Target, a DUF2187 family protein from Lactobacillales (possibly a single domain of it): MKIEFITQTPFGTIISLDDFAPDSKVIGAYITVDGKTLHQIKGIAVELRTEILVNKTDKLIEGQEVKFLQVA

Starting antibody Fv: VH: EVQLQQPGPVLVKPGASVRMSCKASGYTFTSRFMNWVKQSHGKSLEWIGIINPRKGDTKYNQKFKGKATLTVDTSSSTAYMELNSLTSEDSAVYYCTRGRSRDYGGPTMDYWGQGTSVTVSS VL: DVVLTQTPLSLPVNIGDQASISCKSTKSFDDIFSQLLFDWYLQKPGQSPQLLIYLLSNRASGVPDRFSGSGSGTDFTLKISRVEAEDLGVYYCFQSYDLPTFGSGTKLEIK

Structure prediction before any mutation:
Amino acid sequence: MKIEFITQTPFGTIISLDDFAPDSKVIGAYITVDGKTLHQIKGIAVELRTEILVNKTDKLIEGQEVKFLQVA
Amino acid sequence: EVQLQQPGPVLVKPGASVRMSCKASGYTFTSRFMNWVKQSHGKSLEWIGIINPRKGDTKYNQKFKGKATLTVDTSSSTAYMELNSLTSEDSAVYYCTRGRSRDYGGPTMDYWGQGTSVTVSS
Amino acid sequence: DVVLTQTPLSLPVNIGDQASISCKSTKSFDDIFSQLLFDWYLQKPGQSPQLLIYLLSNRASGVPDRFSGSGSGTDFTLKISRVEAEDLGVYYCFQSYDLPTFGSGTKLEIK
Repeated sequence: MKIEFITQTPFGTIISLDDFAPDSKVIGAYITVDGKTLHQIKGIAVELRTEILVNKTDKLIEGQEVKFLQVA
Repeated sequence: EVQLQQPGPVLVKPGASVRMSCKASGYTFTSRFMNWVKQSHGKSLEWIGIINPRKGDTKYNQKFKGKATLTVDTSSSTAYMELNSLTSEDSAVYYCTRGRSRDYGGPTMDYWGQGTSVTVSS
Repeated sequence: DVVLTQTPLSLPVNIGDQASISCKSTKSFDDIFSQLLFDWYLQKPGQSPQLLIYLLSNRASGVPDRFSGSGSGTDFTLKISRVEAEDLGVYYCFQSYDLPTFGSGTKLEIK
């Protein structure tokens, strides 16, 4: 799935996805777009899992392919 | 320049089904989710459900599961909602509304169709 | 489901008055992210709803700065610093953290 758009807030970066995120628990897990930089998931909407809050960053760009990584 | 065109008023009999369209123009149809919203006369708005036009996958308000069916035809940039087993409680205005926008962020409904008025005759 | 109850149901005002509309939730939104997923919509007479406020406090494009949104927990508020004739209509709050739900509506009207 890809990043559709990005909204910067004082509390972090909100990522809007082009599809529903996985149904598994993802708070405290990570996303990555390059396999190198991990962005911690700080929040996700409960039912419509298309909005994700991560730590504030300027390293995410609309159209990037996103991979979800589980907490170990 | 973004437009969501919905048909004018329809009159239907109890027990019938109705399928209404929402033709999108002025943006890439598959780049945005489509929501459907019900407004009963003199009453609040109710969120019916959402469809991802790229994949056709949907999520529904539980109240409308089994009542409403959301589909898309990407070749015509058109979203559809079908309501089955109509009763007088289904008489309402039904809006299609585009979700998510770079300008607004989040699961926000930034453009609304003019609505289709459905009247279920007694 | 999250129920959003707005007060008042009807808010009669004179042009130039300050107006305040309350939206109370049956669920407490206690973290920063959950409380951000609040919008406000305005439905002017004879029109479709239009986006007014998104992400709790951000004005949509073309919305005057006399409109402001705020809130946390169970209590969310829309304020209009000086009401104009174009502001008349029905206001709805909306949350999308859980299954999306609209508020009960508040009609802003002239005394």

The site on the target combined strand residues, including T7, T9, I14, S16, I44, E51 and L53, with loops carrying F11, D18 to F20, and A45 to T50. It offered both hydrophobic side chains and acidic ones. Numbering runs sequentially along each chain, not by an antibody scheme, and binder residues are marked VH or VL. All the structures and binding outcomes here were computed, and none was measured. The starting Fv could not be placed reliably on the target.

## Mutant 1: VL 97

VL Y97→K, in CDR-L3, was predicted to weaken binding relative to the starting baseline. The edit traded an aromatic ring for a flexible, positively charged chain. Neither version settled into a trustworthy pose, so no contact could explain the loss.

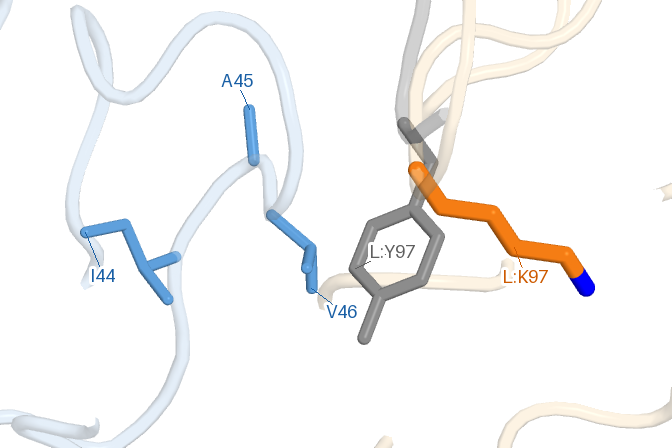
VL Y97→K near target I44, A45 and V46, with the old side chain gray, the new one orange and target residues blue. These views use one predicted model apiece and draw its polar contacts as dashes; a bond that most other predictions lack is treated as absent in the text.

## Mutant 2: VL 97 and 98

VL Y97→R with VL D98→R was expected to hurt. Extra positive charge might seem a natural match for a site rich in acids, but putting it here in CDR-L3 left the placement as uncertain as before.

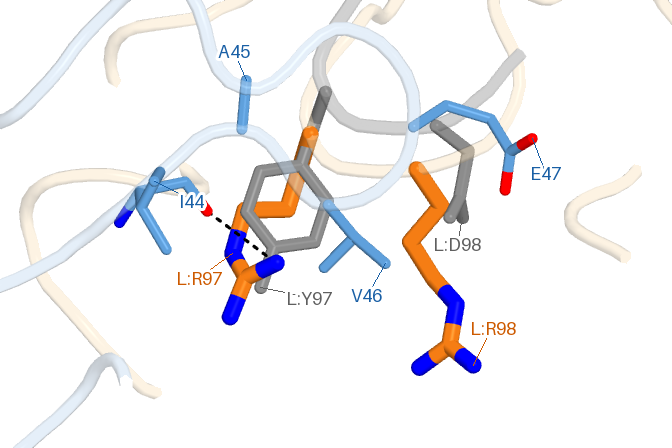
VL Y97→R and VL D98→R beside target I44, A45, V46 and E47.

## Mutant 3: VH 33 and 100

Pairing VH F33→N in CDR-H1 with VH R100→S in CDR-H3 was predicted to weaken binding. An aromatic ring and a long cation both gave way to small polar groups. Without a dependable pose, the cost could not be traced, and the starting design remained the baseline.

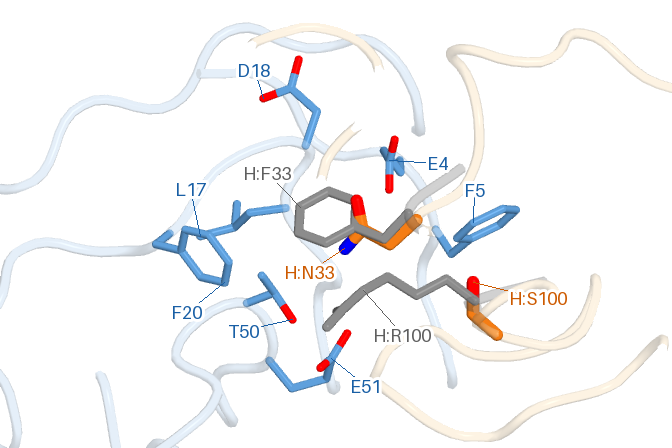
VH F33→N and VH R100→S with target E4, D18, F20, T50 and E51.

## Mutant 4: VH 101 and VL 33

VH S101→N with VL F33→L was predicted to strengthen binding, and the pair became the baseline. A credible pose emerged, with VL L33 in CDR-L1 nestled against target I14, G43, I44 and L53. VH N101 in CDR-H3 only grazed target F5. Leucine may have fitted that aliphatic patch better than a rigid ring, although neither edit was tested alone.

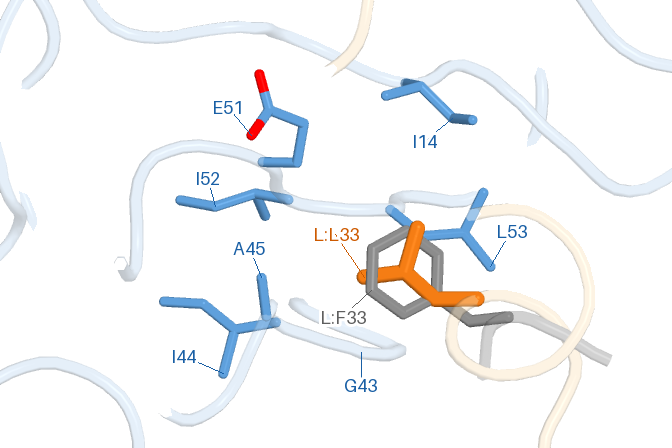
VL F33→L among target I14, G43, I44 and L53.

## Mutant 5: VH 52

VH N52→W, in CDR-H2, was expected to hurt. The asparagine had hydrogen-bonded to target D19 and the backbone of target D18, whereas the tryptophan version had no reliable placement. A bulky indole probably could not reproduce those short polar contacts.

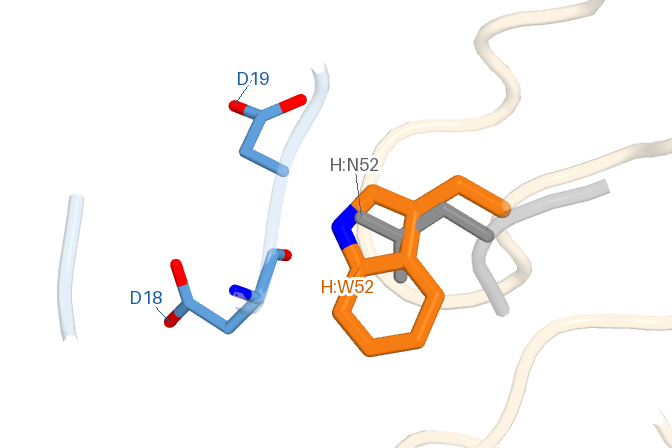
VH N52→W next to target D18 and D19.

## Mutant 6: VH 106 and VL 36

VH G106→K plus VL L36→Y was predicted to weaken binding. In the baseline, VH G106 in CDR-H3 made a backbone hydrogen bond to target S16, and VL L36 in CDR-L1 brushed target T9, F11 and I14. The mutant's pose was uncertain. Both edits added bulk, so crowding at either spot was plausible.

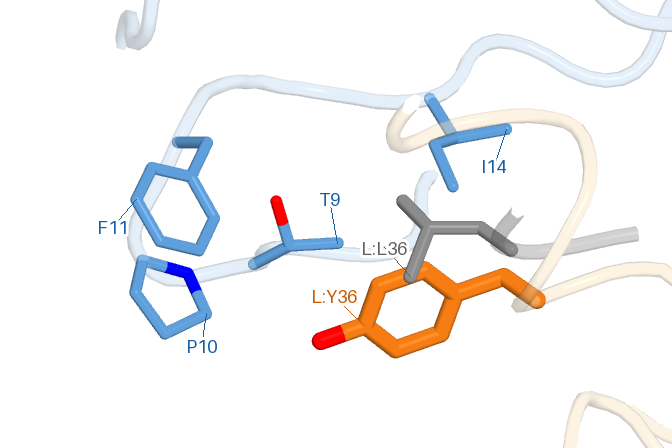
VL L36→Y near target T9, P10, F11 and I14.

## Mutant 7: VL 99

VL L99→T, in CDR-L3, was expected to help and was carried forward. The leucine had rested against target E47, which the threonine hardly reached. Elsewhere, VL L36 now packed against target F11. A smaller, polar residue probably made a better neighbor for the carboxylate, and it may have let CDR-L1 settle closer.

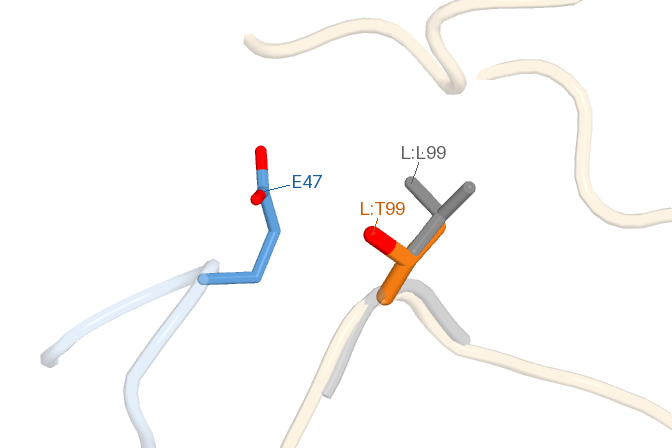
VL L99→T beside target E47.

## Mutant 8: VH 57 and VL 55

VH D57→R together with VL L55→P was predicted to weaken binding. In CDR-H2, VH D57 had leaned on target F20 while sitting near the like charge of target D19. Arginine kept that packing, formed a salt bridge with D19 and hydrogen-bonded to the F20 backbone.

In CDR-L2, however, proline gave up the leucine's contact with target T7. Other packing shifted too, with VL D98 leaving target V46 and VL L36 gaining target I14. The proline may have outweighed the better charge pairing, but the two effects were not separated.

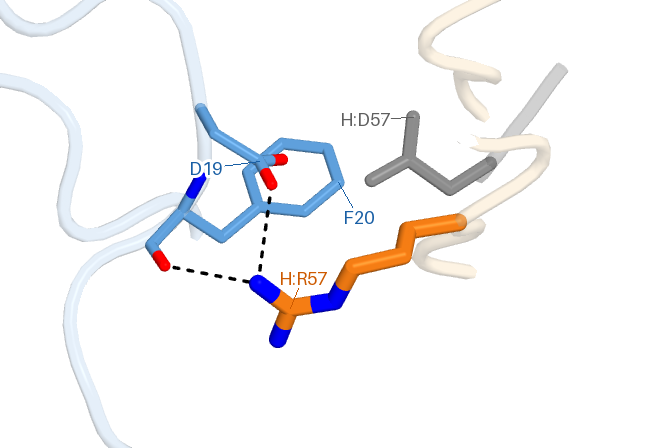
VH D57→R with target D19 and F20.

## Mutant 9: VH 59

VH K59→F, in CDR-H2, was expected to hurt badly. The lysine had lain against target F20, E47 and L48, despite the nearby positive charge of target R49. Phenylalanine removed that repulsion, yet the pose became unreliable. The position seemed to need a slender, flexible chain that could sit between hydrophobic and acidic neighbors.

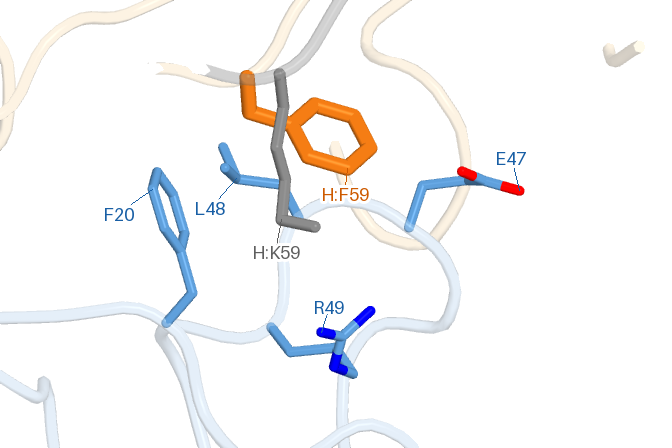
VH K59→F among target F20, E47, L48 and R49.

## Mutant 10: VL 97

VL Y97→M was predicted to weaken binding sharply. The tyrosine had covered target A45 and V46 and shared a backbone-to-backbone hydrogen bond with V46. With methionine, no convincing pose remained. Since lysine had also fared poorly, the ring's shape probably mattered, perhaps by holding the main chain in register.

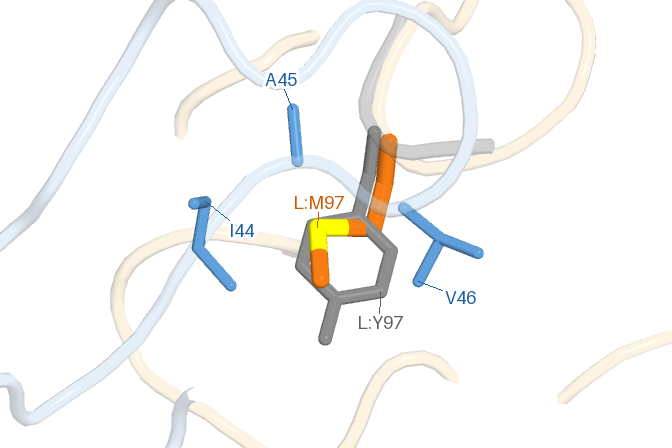
VL Y97→M near target I44, A45 and V46.

## Mutant 11: VL 32 and 96

VL I32→P with VL S96→T was predicted to strengthen binding, and both edits joined the baseline. In CDR-L1, isoleucine had packed against target F11, while proline reached both F11 and L53. The threonine in CDR-L3, like the serine, merely skimmed target A45.

Further off, VH R100 gained packing against target E4, VH G106 a backbone hydrogen bond to target E51, and VL L36 packing against target T9. Proline may have fixed the loop in a shape that seated the whole Fv better, though the credit belonged to the pair.

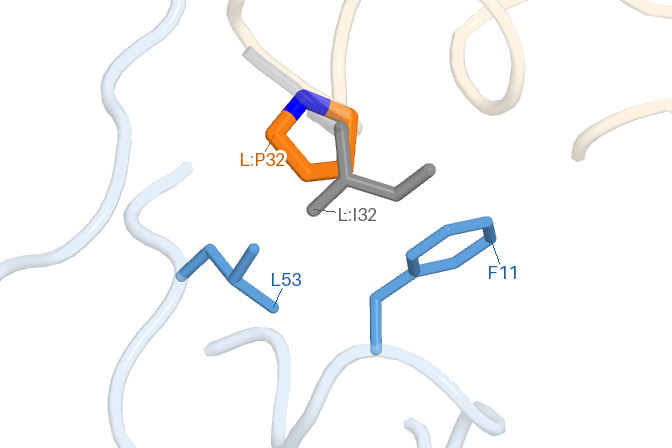
VL I32→P beside target F11 and L53.

## Mutant 12: VH 52 and 104

Combining VH N52→T and VH Y104→S was expected to hurt considerably. Threonine lay against target F20 but lost the asparagine's hydrogen bonds to target D18 and D19. In CDR-H3, serine gained a backbone hydrogen bond to target S16, where tyrosine had only grazed target F5. Packing by VH F33, K59 and R100 also thinned. The result fitted a need for VH N52, as in mutant 5, without isolating it.

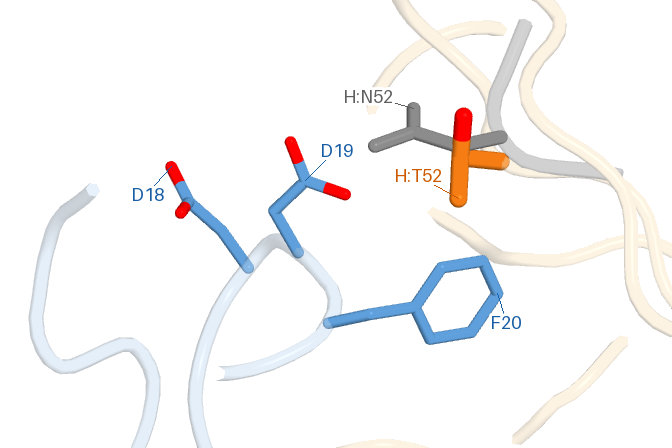
VH N52→T with target D18, D19 and F20.

## Mutant 13: VH 103 and VL 97

VH D103→Y with VL Y97→L was predicted to weaken binding greatly. VH D103 in CDR-H3 had made only glancing contact with target F5, while VL Y97 had held target A45 and V46. The mutant could not be placed with confidence. Earlier results made the lost VL tyrosine the likelier cause, though the VH edit may have contributed.

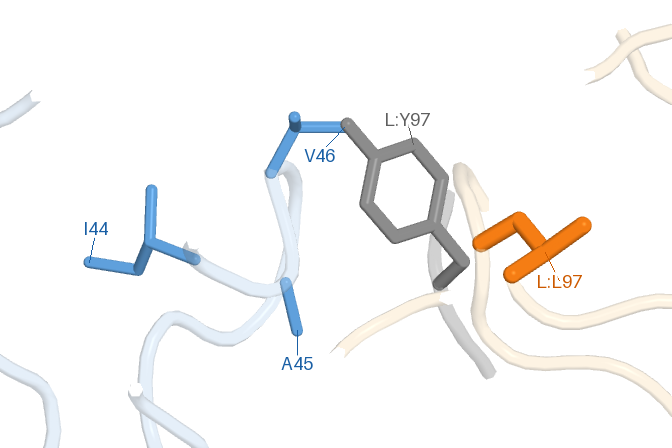
VL Y97→L, laid onto the baseline's pose, near target I44, A45 and V46.

## Mutant 14: VH 106 and VL 36

VH G106→Q and VL L36→T together were expected to hurt a great deal. Neither new residue kept a stable contact, so the glycine's backbone hydrogen bonds to target S16 and E51 disappeared, along with the leucine's packing against target T9 and F11. VH K55 switched its salt bridge from target D19 to D18, and VH K59 found one with target D23. That suggested a shifted interface whose new charge pairs did not repay the losses.

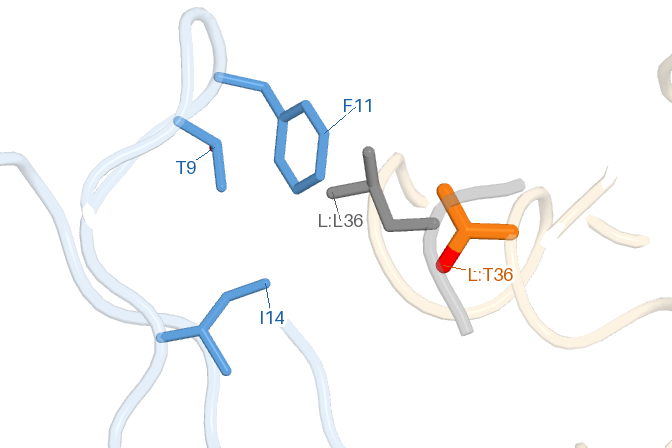
VL L36→T near target T9, F11 and I14.

## Mutant 15: VH 102 and VL 32

VH R102→Y plus VL P32→G was predicted to weaken binding markedly. The CDR-H3 arginine had formed a salt bridge with target E62, whereas tyrosine just brushed target F5. Glycine scarcely reached target F11 and L53, which the proline had covered, and VH G106 lost its bond to target E51. Either the missing charge pair or a floppier CDR-L1 could have been responsible.

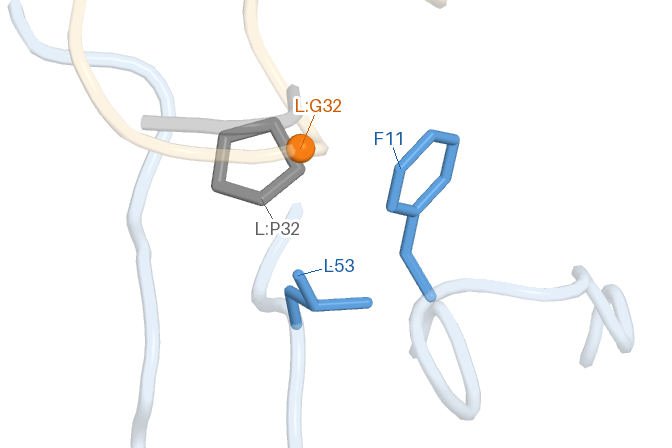
VL P32→G beside target F11 and L53.

## Mutant 16: VL 32 and 37

VL P32→L with VL L37→F, both in CDR-L1, was expected to hurt severely. The proline had sat against target F11 and L53, and VL L37 against target E51. Both positions stayed hydrophobic, yet the pose became doubtful, suggesting that loop shape and side-chain size counted for more than greasiness alone.

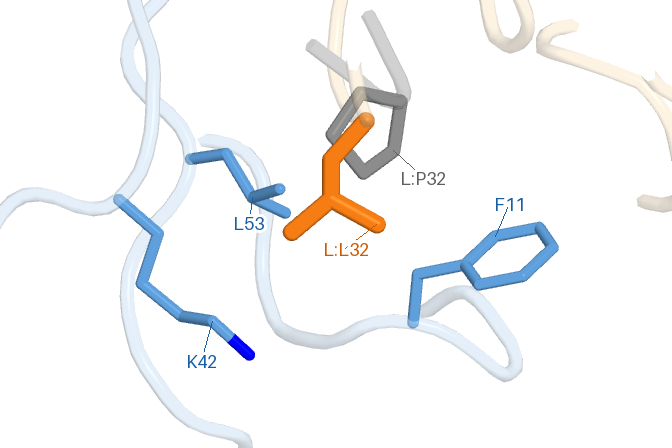
VL P32→L with target F11, K42 and L53.

## Mutant 17: VH 106

VH G106→Y was predicted to weaken binding. Tyrosine packed against target E51, but the backbone hydrogen bonds to target S16 and E51 were gone. This single edit showed that the glycine mattered in its own right. Having no side chain probably let the loop approach the target strands, which also fitted the lysine and glutamine mutants.

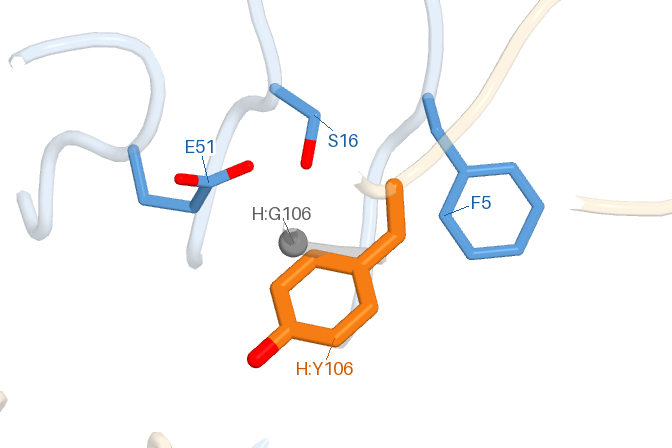
VH G106→Y among target F5, S16 and E51.

## Mutant 18: VH 57 and VL 96

VH D57→M with VL T96→M was expected to hurt substantially. VH M57 kept the packing against target F20 and removed the repulsion with target D19, while VL M96 stayed at the fringe of target A45, as threonine had. Those local contacts did not explain the drop. VL D31, however, lost its packing against target G43 and its hydrogen bond to the target I44 backbone, hinting at an indirect disturbance of CDR-L1.

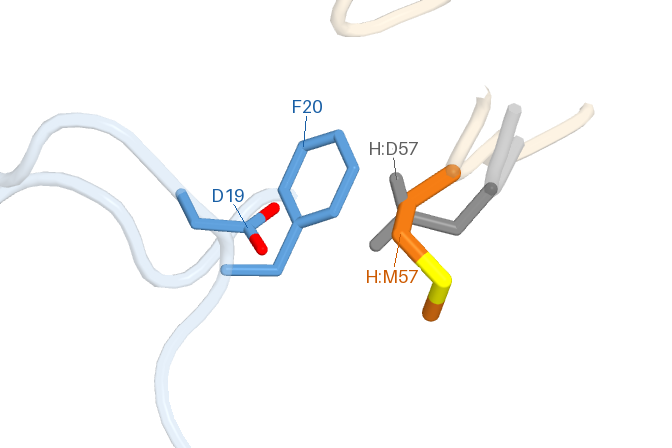
VH D57→M next to target D19 and F20.

## The resulting design

The best design overall was mutant 11: VH: EVQLQQPGPVLVKPGASVRMSCKASGYTFTSRFMNWVKQSHGKSLEWIGIINPRKGDTKYNQKFKGKATLTVDTSSSTAYMELNSLTSEDSAVYYCTRGRNRDYGGPTMDYWGQGTSVTVSS VL: DVVLTQTPLSLPVNIGDQASISCKSTKSFDDPLSQLLFDWYLQKPGQSPQLLIYLLSNRASGVPDRFSGSGSGTDFTLKISRVEAEDLGVYYCFQTYDTPTFGSGTKLEIK

It carried VH S101→N together with VL I32→P, F33→L, S96→T and L99→T. Its predicted binding was far better than that of the start, although the modelled interface was only moderately certain.

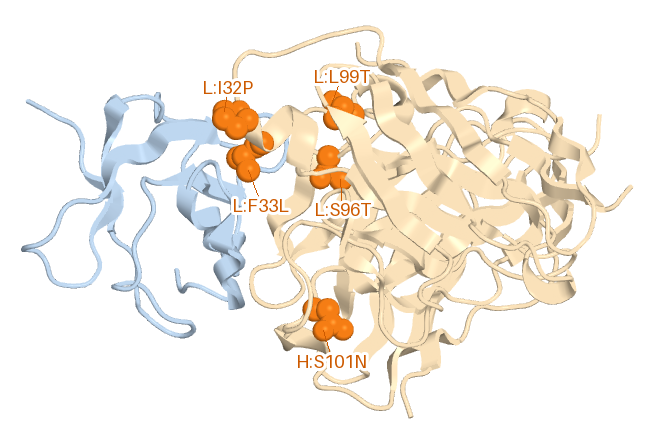
The final complex, with the target pale blue, the binder pale orange and side chains that differ from the start as orange spheres.

## What the target wanted

In VL, the predictions favored compact hydrophobic residues in CDR-L1, with P32, L33 and L36 covering the target patch around F11, I14, I44 and L53. They also favored tyrosine at VL 97, against target A45 and V46, and a small polar residue at VL 99 beside target E47.

In VH, they favored polar and basic partners for the target's acids. VH N52, R54 and K55 engaged target D18 and D19, VH R100 paired with target E4 and E51, and VH R102 with target E62. VH F33, I50 and the long chain of K59 packed around target F20, while glycine at VH 106 allowed backbone bonds to target S16 and E51. Some of these roles rested on modelled contacts or paired edits only.

The clearest things to avoid, judging by single edits, were aromatic bulk at VH 52, 59 or 106 and a flexible chain in place of VL Y97. No mutant that removed a like-charge pairing at VH 57 or 59 came out ahead. On the whole, the predictions favored preserving close fit and backbone hydrogen bonds over adding size or tidying charges.